Reshaping a nanobody against DNA polymerase III subunit chi

The surface that this nanobody covered on the chi subunit of bacterial DNA polymerase III was made of loops bordered by helices and a strand. It offered aromatic rings, charged side chains and exposed backbone. All structures and binding verdicts here came from computation, not from experiment.

Target sequence: MAEVDFYVLEGDPPPDPQQFVCRLLDTVHRRGGEVHVHVADEAAAHALDARLWSFSAGSFVPHRLVGMPGRAPVWIGWQPPAQPGEVLLNLADEVPHFFSGFRRVLELVPADPPGRDRARARYRFYRERGYPLRQHTFGGGA

Starting nanobody, numbered sequentially along its chain: DVQLQASGGGSVQAGGSLRLSCVASQNISSFKMMGWYRQVPGSQRERVALIYKKYPFYAGSVEGRFTISRDNAKNSIYLQMNNLKPEDSAVYYCRAERDSGYWGQGTQVTVSS

At the start, the binder's CDR2 loop lay across the target's Phe60, Pro62 and Arg64. Framework residue Arg47 hydrogen-bonded to the backbone of the target's Trp53, Ser56 and Ser59, while CDR1 and CDR3 made further contacts. Every replacement below was made in the binder, on the best design so far.

The first design, M33W in CDR1, came out about level with the start in the prediction and was not kept. Like methionine, the tryptophan rested against the target's Phe60 and Pro62, and it added a hydrogen bond to the Phe60 backbone. The position evidently had room for a large ring, but extra contacts did not guarantee a gain.

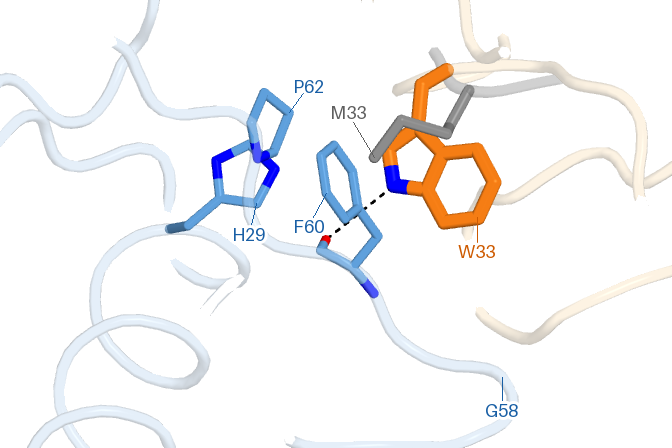
M33W beside the target's His29, Gly58, Phe60 and Pro62, with the old side chain gray, the new one orange and target residues blue. Here and below, any dashes link polar atoms that lie close in one sampled model; the text follows the consensus of the predictions, so the two can differ.

E97T in CDR3 left predicted binding about the same and was set aside. Glutamate had formed a salt bridge with the target's Arg30, whereas the short, neutral threonine made no lasting contact. That charge pair probably contributed little, as is common for salt bridges exposed to water.

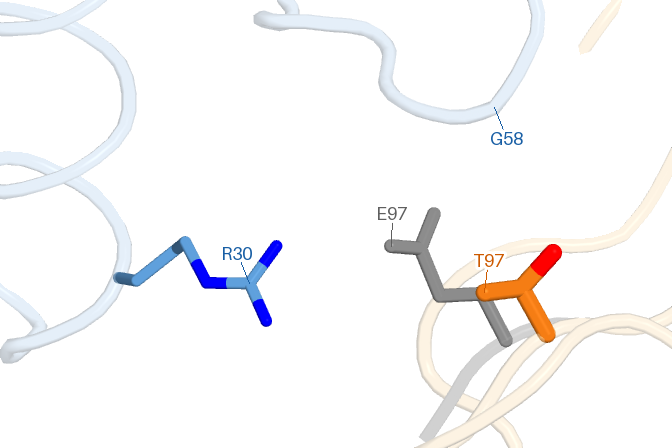
E97T with the target's Arg30 and Gly58.

With L50W in CDR2, the nanobody was less likely to bind, by the model. Both side chains touched the target's Phe60, but with tryptophan present the binder's Met33 lost its own contact with that ring. The bulky indole may have crowded its neighbor.

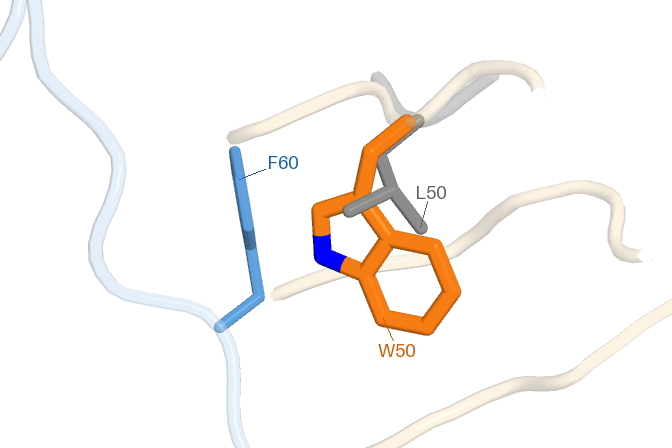
L50W with the target's Phe60.

The CDR2 pair F57W and Y58A came out far behind in the prediction. The binder's Phe57 had nestled among the target's Phe60, Pro62, His63, Arg64 and Ala72, while Tyr58 only grazed Trp53. The variant could not be placed reliably on the target, and this design alone could not show which replacement was responsible.

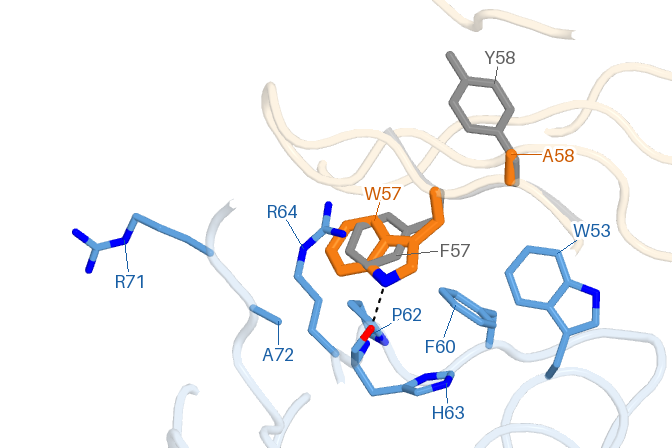
F57W and Y58A with target residues including Trp53, Phe60, Pro62 and Arg64.

A59F, also in CDR2, made binding far less likely, by the model. The small alanine had sat against the target's Trp53, and with phenylalanine no dependable binding arrangement emerged. There was probably too little space for a ring.

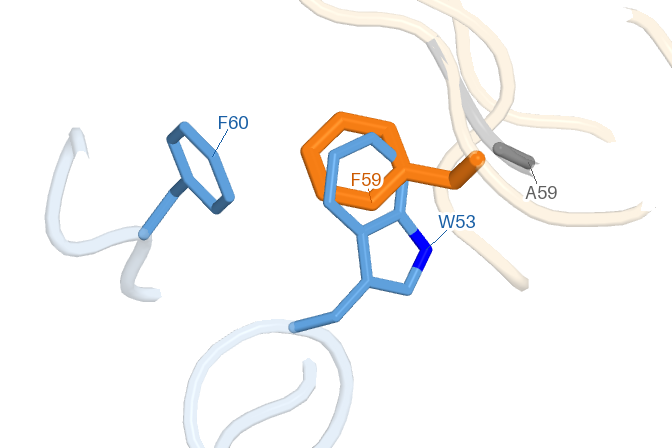
A59F laid onto the earlier design's pose, with the target's Trp53 and Phe60.

Tried alone, F57W fell far behind in the prediction. The model again could not settle on a placement, so this replacement was sufficient to account for the earlier pair's result. The hollow that held phenylalanine seemed unable to accommodate tryptophan's wider, fused rings.

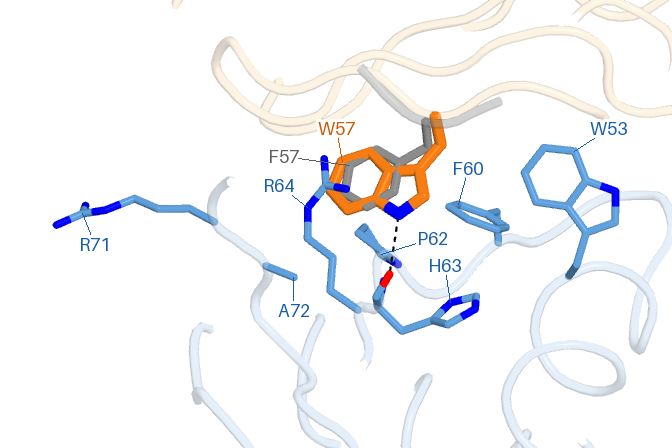
F57W with target residues including Phe60, Pro62, His63, Arg64 and Ala72.

Y55E in CDR2 came out ahead in the prediction and became the best design so far. Tyrosine had simply leaned on the target's Arg71. Glutamate kept that contact, touched Gly70, hydrogen-bonded to the Arg71 backbone and formed a salt bridge with Arg64. A negative charge plausibly suited this arginine-rich patch, enough to outweigh the lost contacts of the binder's Met33 with Pro62 and of its Arg95 with Gly58.

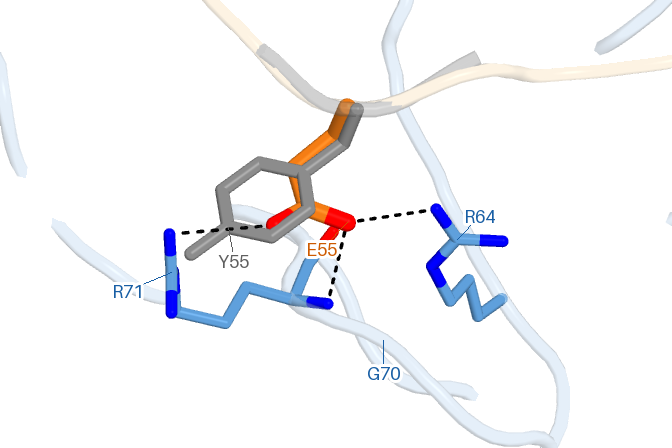
Y55E with the target's Arg64, Gly70 and Arg71.

Adding M33Y and the CDR3 replacement D99S made the nanobody more likely to bind, by the model, and both were carried forward. Methionine had by then touched only the target's Phe60. Tyrosine covered Phe60 and Pro62 and hydrogen-bonded to His29, which the binder's Tyr52 now also reached. Position 99 made no steady contact in either form, so tyrosine was the likelier contributor, although it was never tested alone.

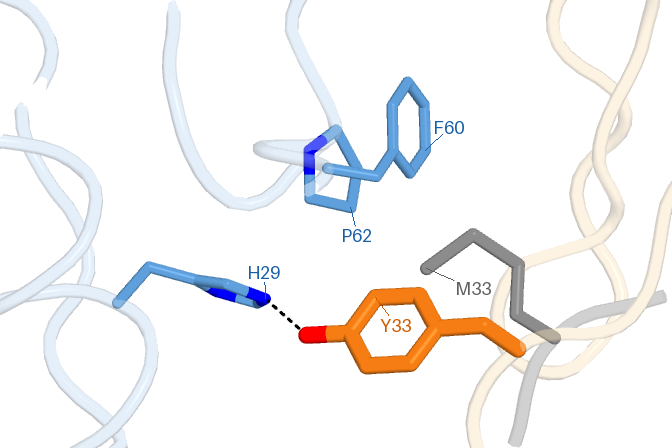
M33Y with the target's His29, Phe60 and Pro62.

L50V with F57K landed far behind in the prediction. Valine still touched the target's Phe60 and also reached Trp53. Lysine formed a salt bridge with the target's Asp49 but gave up phenylalanine's contacts with Phe60, Pro62, Arg64 and Ala72, and the binder's Tyr33 lost its bond to His29. The new charge pair apparently could not compensate for the missing ring, though the two replacements were not separated.

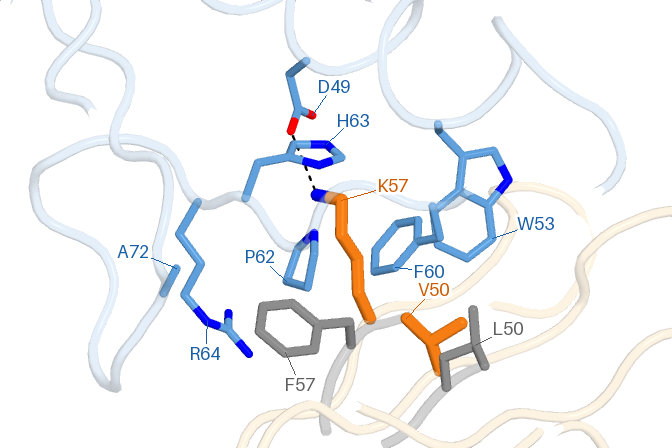
F57K and L50V with target residues including Asp49, Trp53, Phe60 and His63.

The design combining L50I with G101A in CDR3 moved ahead in the prediction and became the best so far. Isoleucine lay against the target's Phe60 just as leucine had, and position 101 made no lasting contact before or after. The contacts did not explain the gain, and neither replacement could be credited alone.

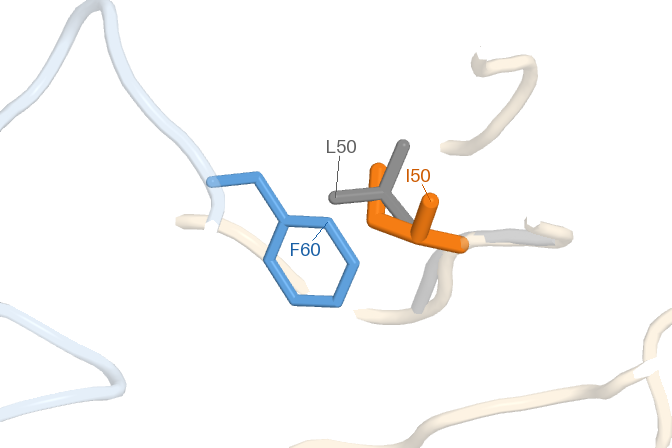
L50I with the target's Phe60.

Y33L together with E55N was far less likely to bind, by the model. Tyr33 had bonded to the target's His29 and covered Arg30, Phe60 and Pro62, whereas leucine only brushed this surface. Asparagine kept the hydrogen bond to the Arg71 backbone but, lacking a charge, lost the salt bridge with Arg64. Both losses may have mattered.

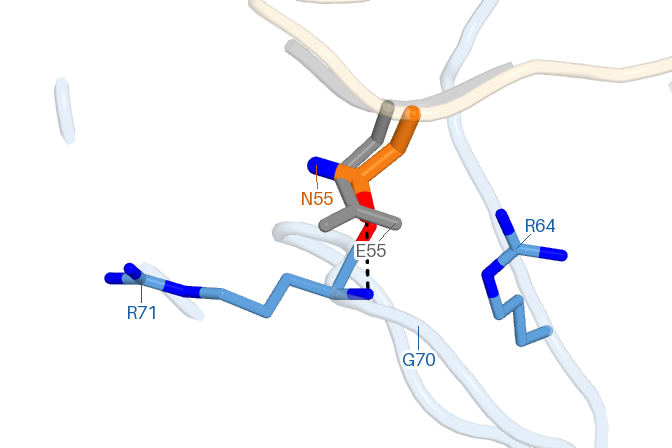
E55N with the target's Arg64, Gly70 and Arg71.

I50V and the CDR3 replacement R95K finished roughly even with the best design so far in the prediction and were not adopted. Valine preserved the contact with the target's Phe60. The binder's Arg95 had regained its hydrogen bond to the Gly58 backbone by this stage, but lysine hardly reached that residue. The bond therefore appeared dispensable, and valine's acceptance here pointed to F57K as the likelier cause of the earlier drop.

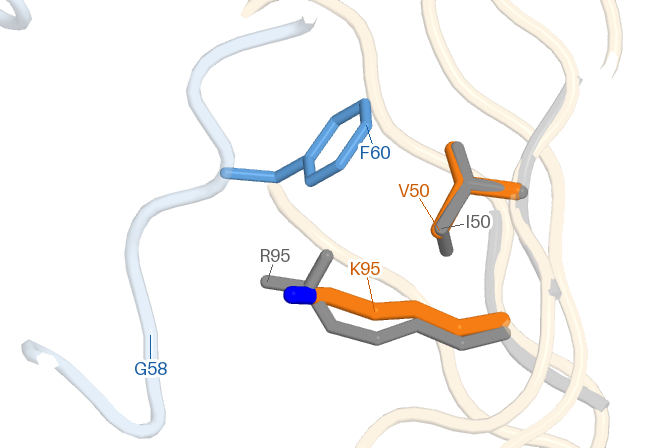
I50V and R95K with the target's Gly58 and Phe60.

The model rated I50E with F57Y about as likely to bind as the best design so far, which stayed in place. Glutamate still touched the target's Phe60, suggesting that position 50 did not need to be hydrophobic. Tyrosine retained most of phenylalanine's packing, losing Ala72 but gaining a hydrogen bond to the Arg71 backbone. A six-membered aromatic ring seemed to fit with or without a hydroxyl.

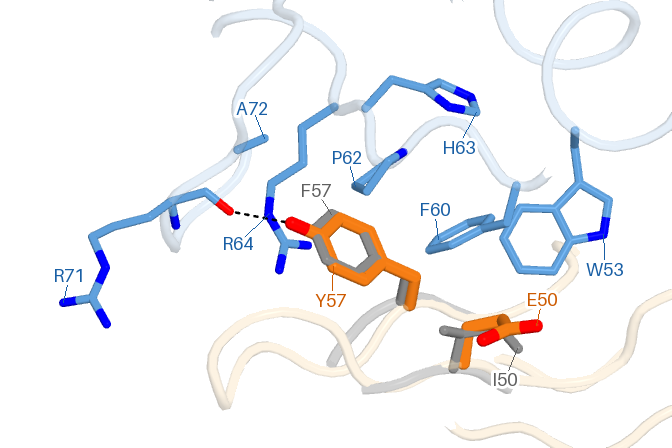
F57Y and I50E with target residues including Phe60, Pro62, Arg64 and Arg71.

F57L paired with E97I came out far behind in the prediction. The ring at the center of the interface and the salt bridge to the target's Arg30 were both removed, and no reliable placement was found. Because E97T had given up that bridge without a predicted cost, leucine was the stronger suspect, perhaps because it could not fill the space as a flat ring did.

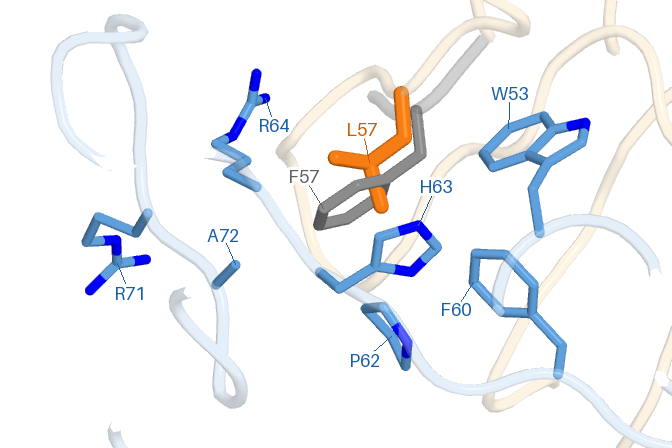
F57L with target residues including Trp53, Phe60, Pro62, His63 and Arg64.

Combining Y33L with Y58A left the nanobody less likely to bind, by the model. Leucine kept the target's Phe60 but lost tyrosine's contacts with His29, Arg30 and Pro62. Position 58 only skimmed Trp53 in either form, so the shorter reach at position 33 was the more plausible explanation.

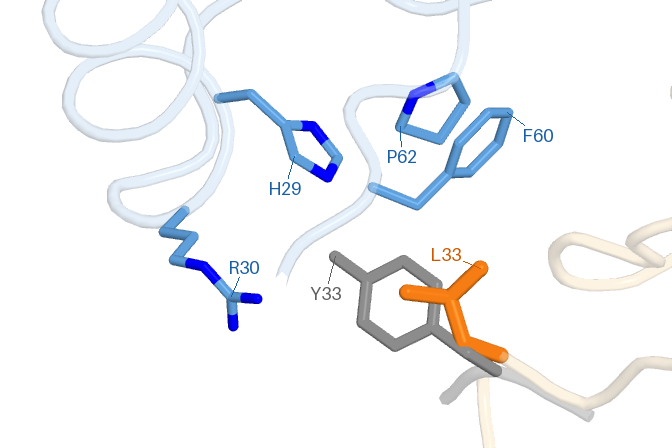
Y33L with the target's His29, Arg30, Phe60 and Pro62.

P56M in CDR2, alongside F57Y, made no real difference to the prediction, and neither was retained. Position 56 hydrogen-bonded to the target's Arg64 through its own backbone, which methionine could do as well as proline. Tyrosine again traded the Ala72 contact for a bond to the Arg71 backbone.

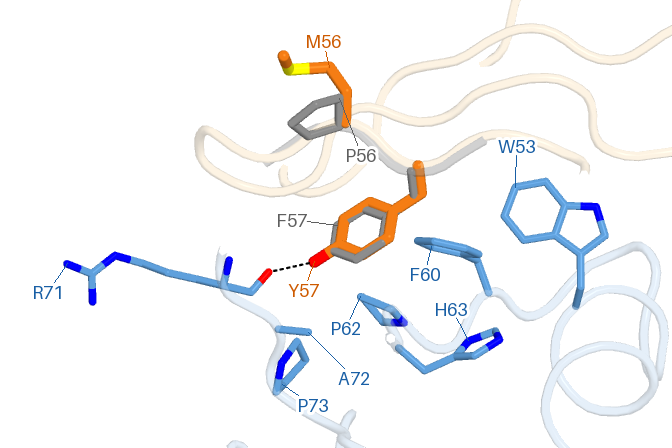
F57Y and P56M with target residues including Phe60, Pro62, His63 and Arg71.

Y52M in CDR2 came out behind in the prediction. Tyrosine had spanned the target's His29, Pro62 and Pro73, while methionine touched only Pro62. The binder's Tyr33 and Glu97 also lost hold of Arg30, and its Phe57 slipped off His63. The broad, rigid ring may have both covered the target and steadied nearby contacts.

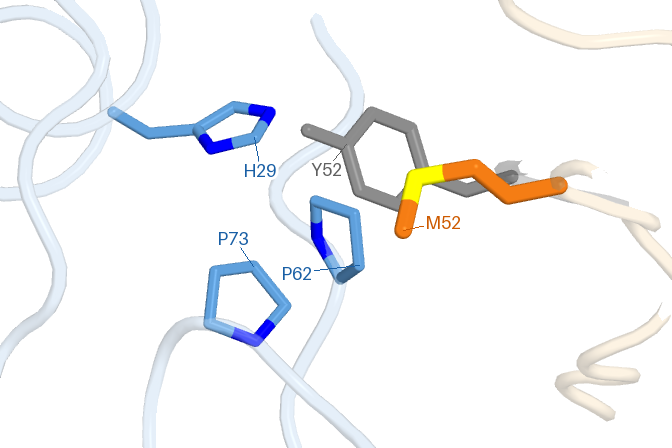
Y52M with the target's His29, Pro62 and Pro73.

The best design overall carried M33Y, L50I, Y55E, D99S and G101A. It came out far ahead of the starting nanobody in the prediction, with a confidently modelled interface.

Final sequence: DVQLQASGGGSVQAGGSLRLSCVASQNISSFKYMGWYRQVPGSQRERVAIIYKKEPFYAGSVEGRFTISRDNAKNSIYLQMNNLKPEDSAVYYCRAERSSAYWGQGTQVTVSS

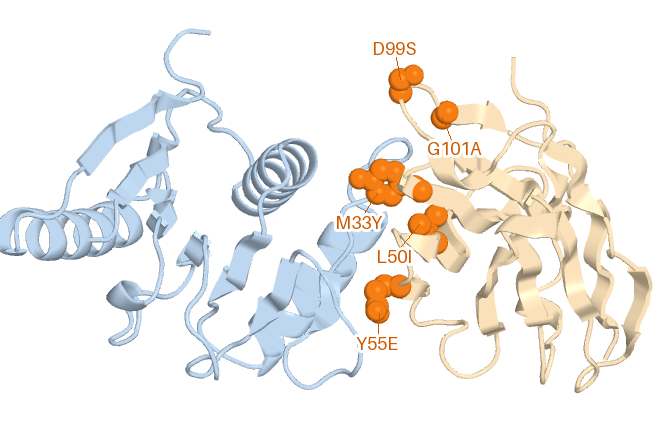
The whole final complex, with the target pale blue, the binder pale orange and the side chains that differ from the start as orange spheres.

For this target, the predictions favored aromatic rings around its Phe60 and Pro62: phenylalanine or tyrosine at binder position 57, and tyrosine at 33 and 52, where the rings also reached the target's His29. They favored glutamate at 55, facing the target's Arg64 and Arg71, and a small residue at 59 against Trp53. The binder's Arg47 held the target's backbone in the final design, although its importance was never tested. Position 50 accepted several small or medium side chains, and 56, 95 and 97 tolerated change. The predictions argued against tryptophan at 50 or 57, phenylalanine at 59 and methionine at 52. On the weaker evidence of paired replacements, they also disfavored lysine or leucine at 57, leucine at 33 and loss of the negative charge at 55.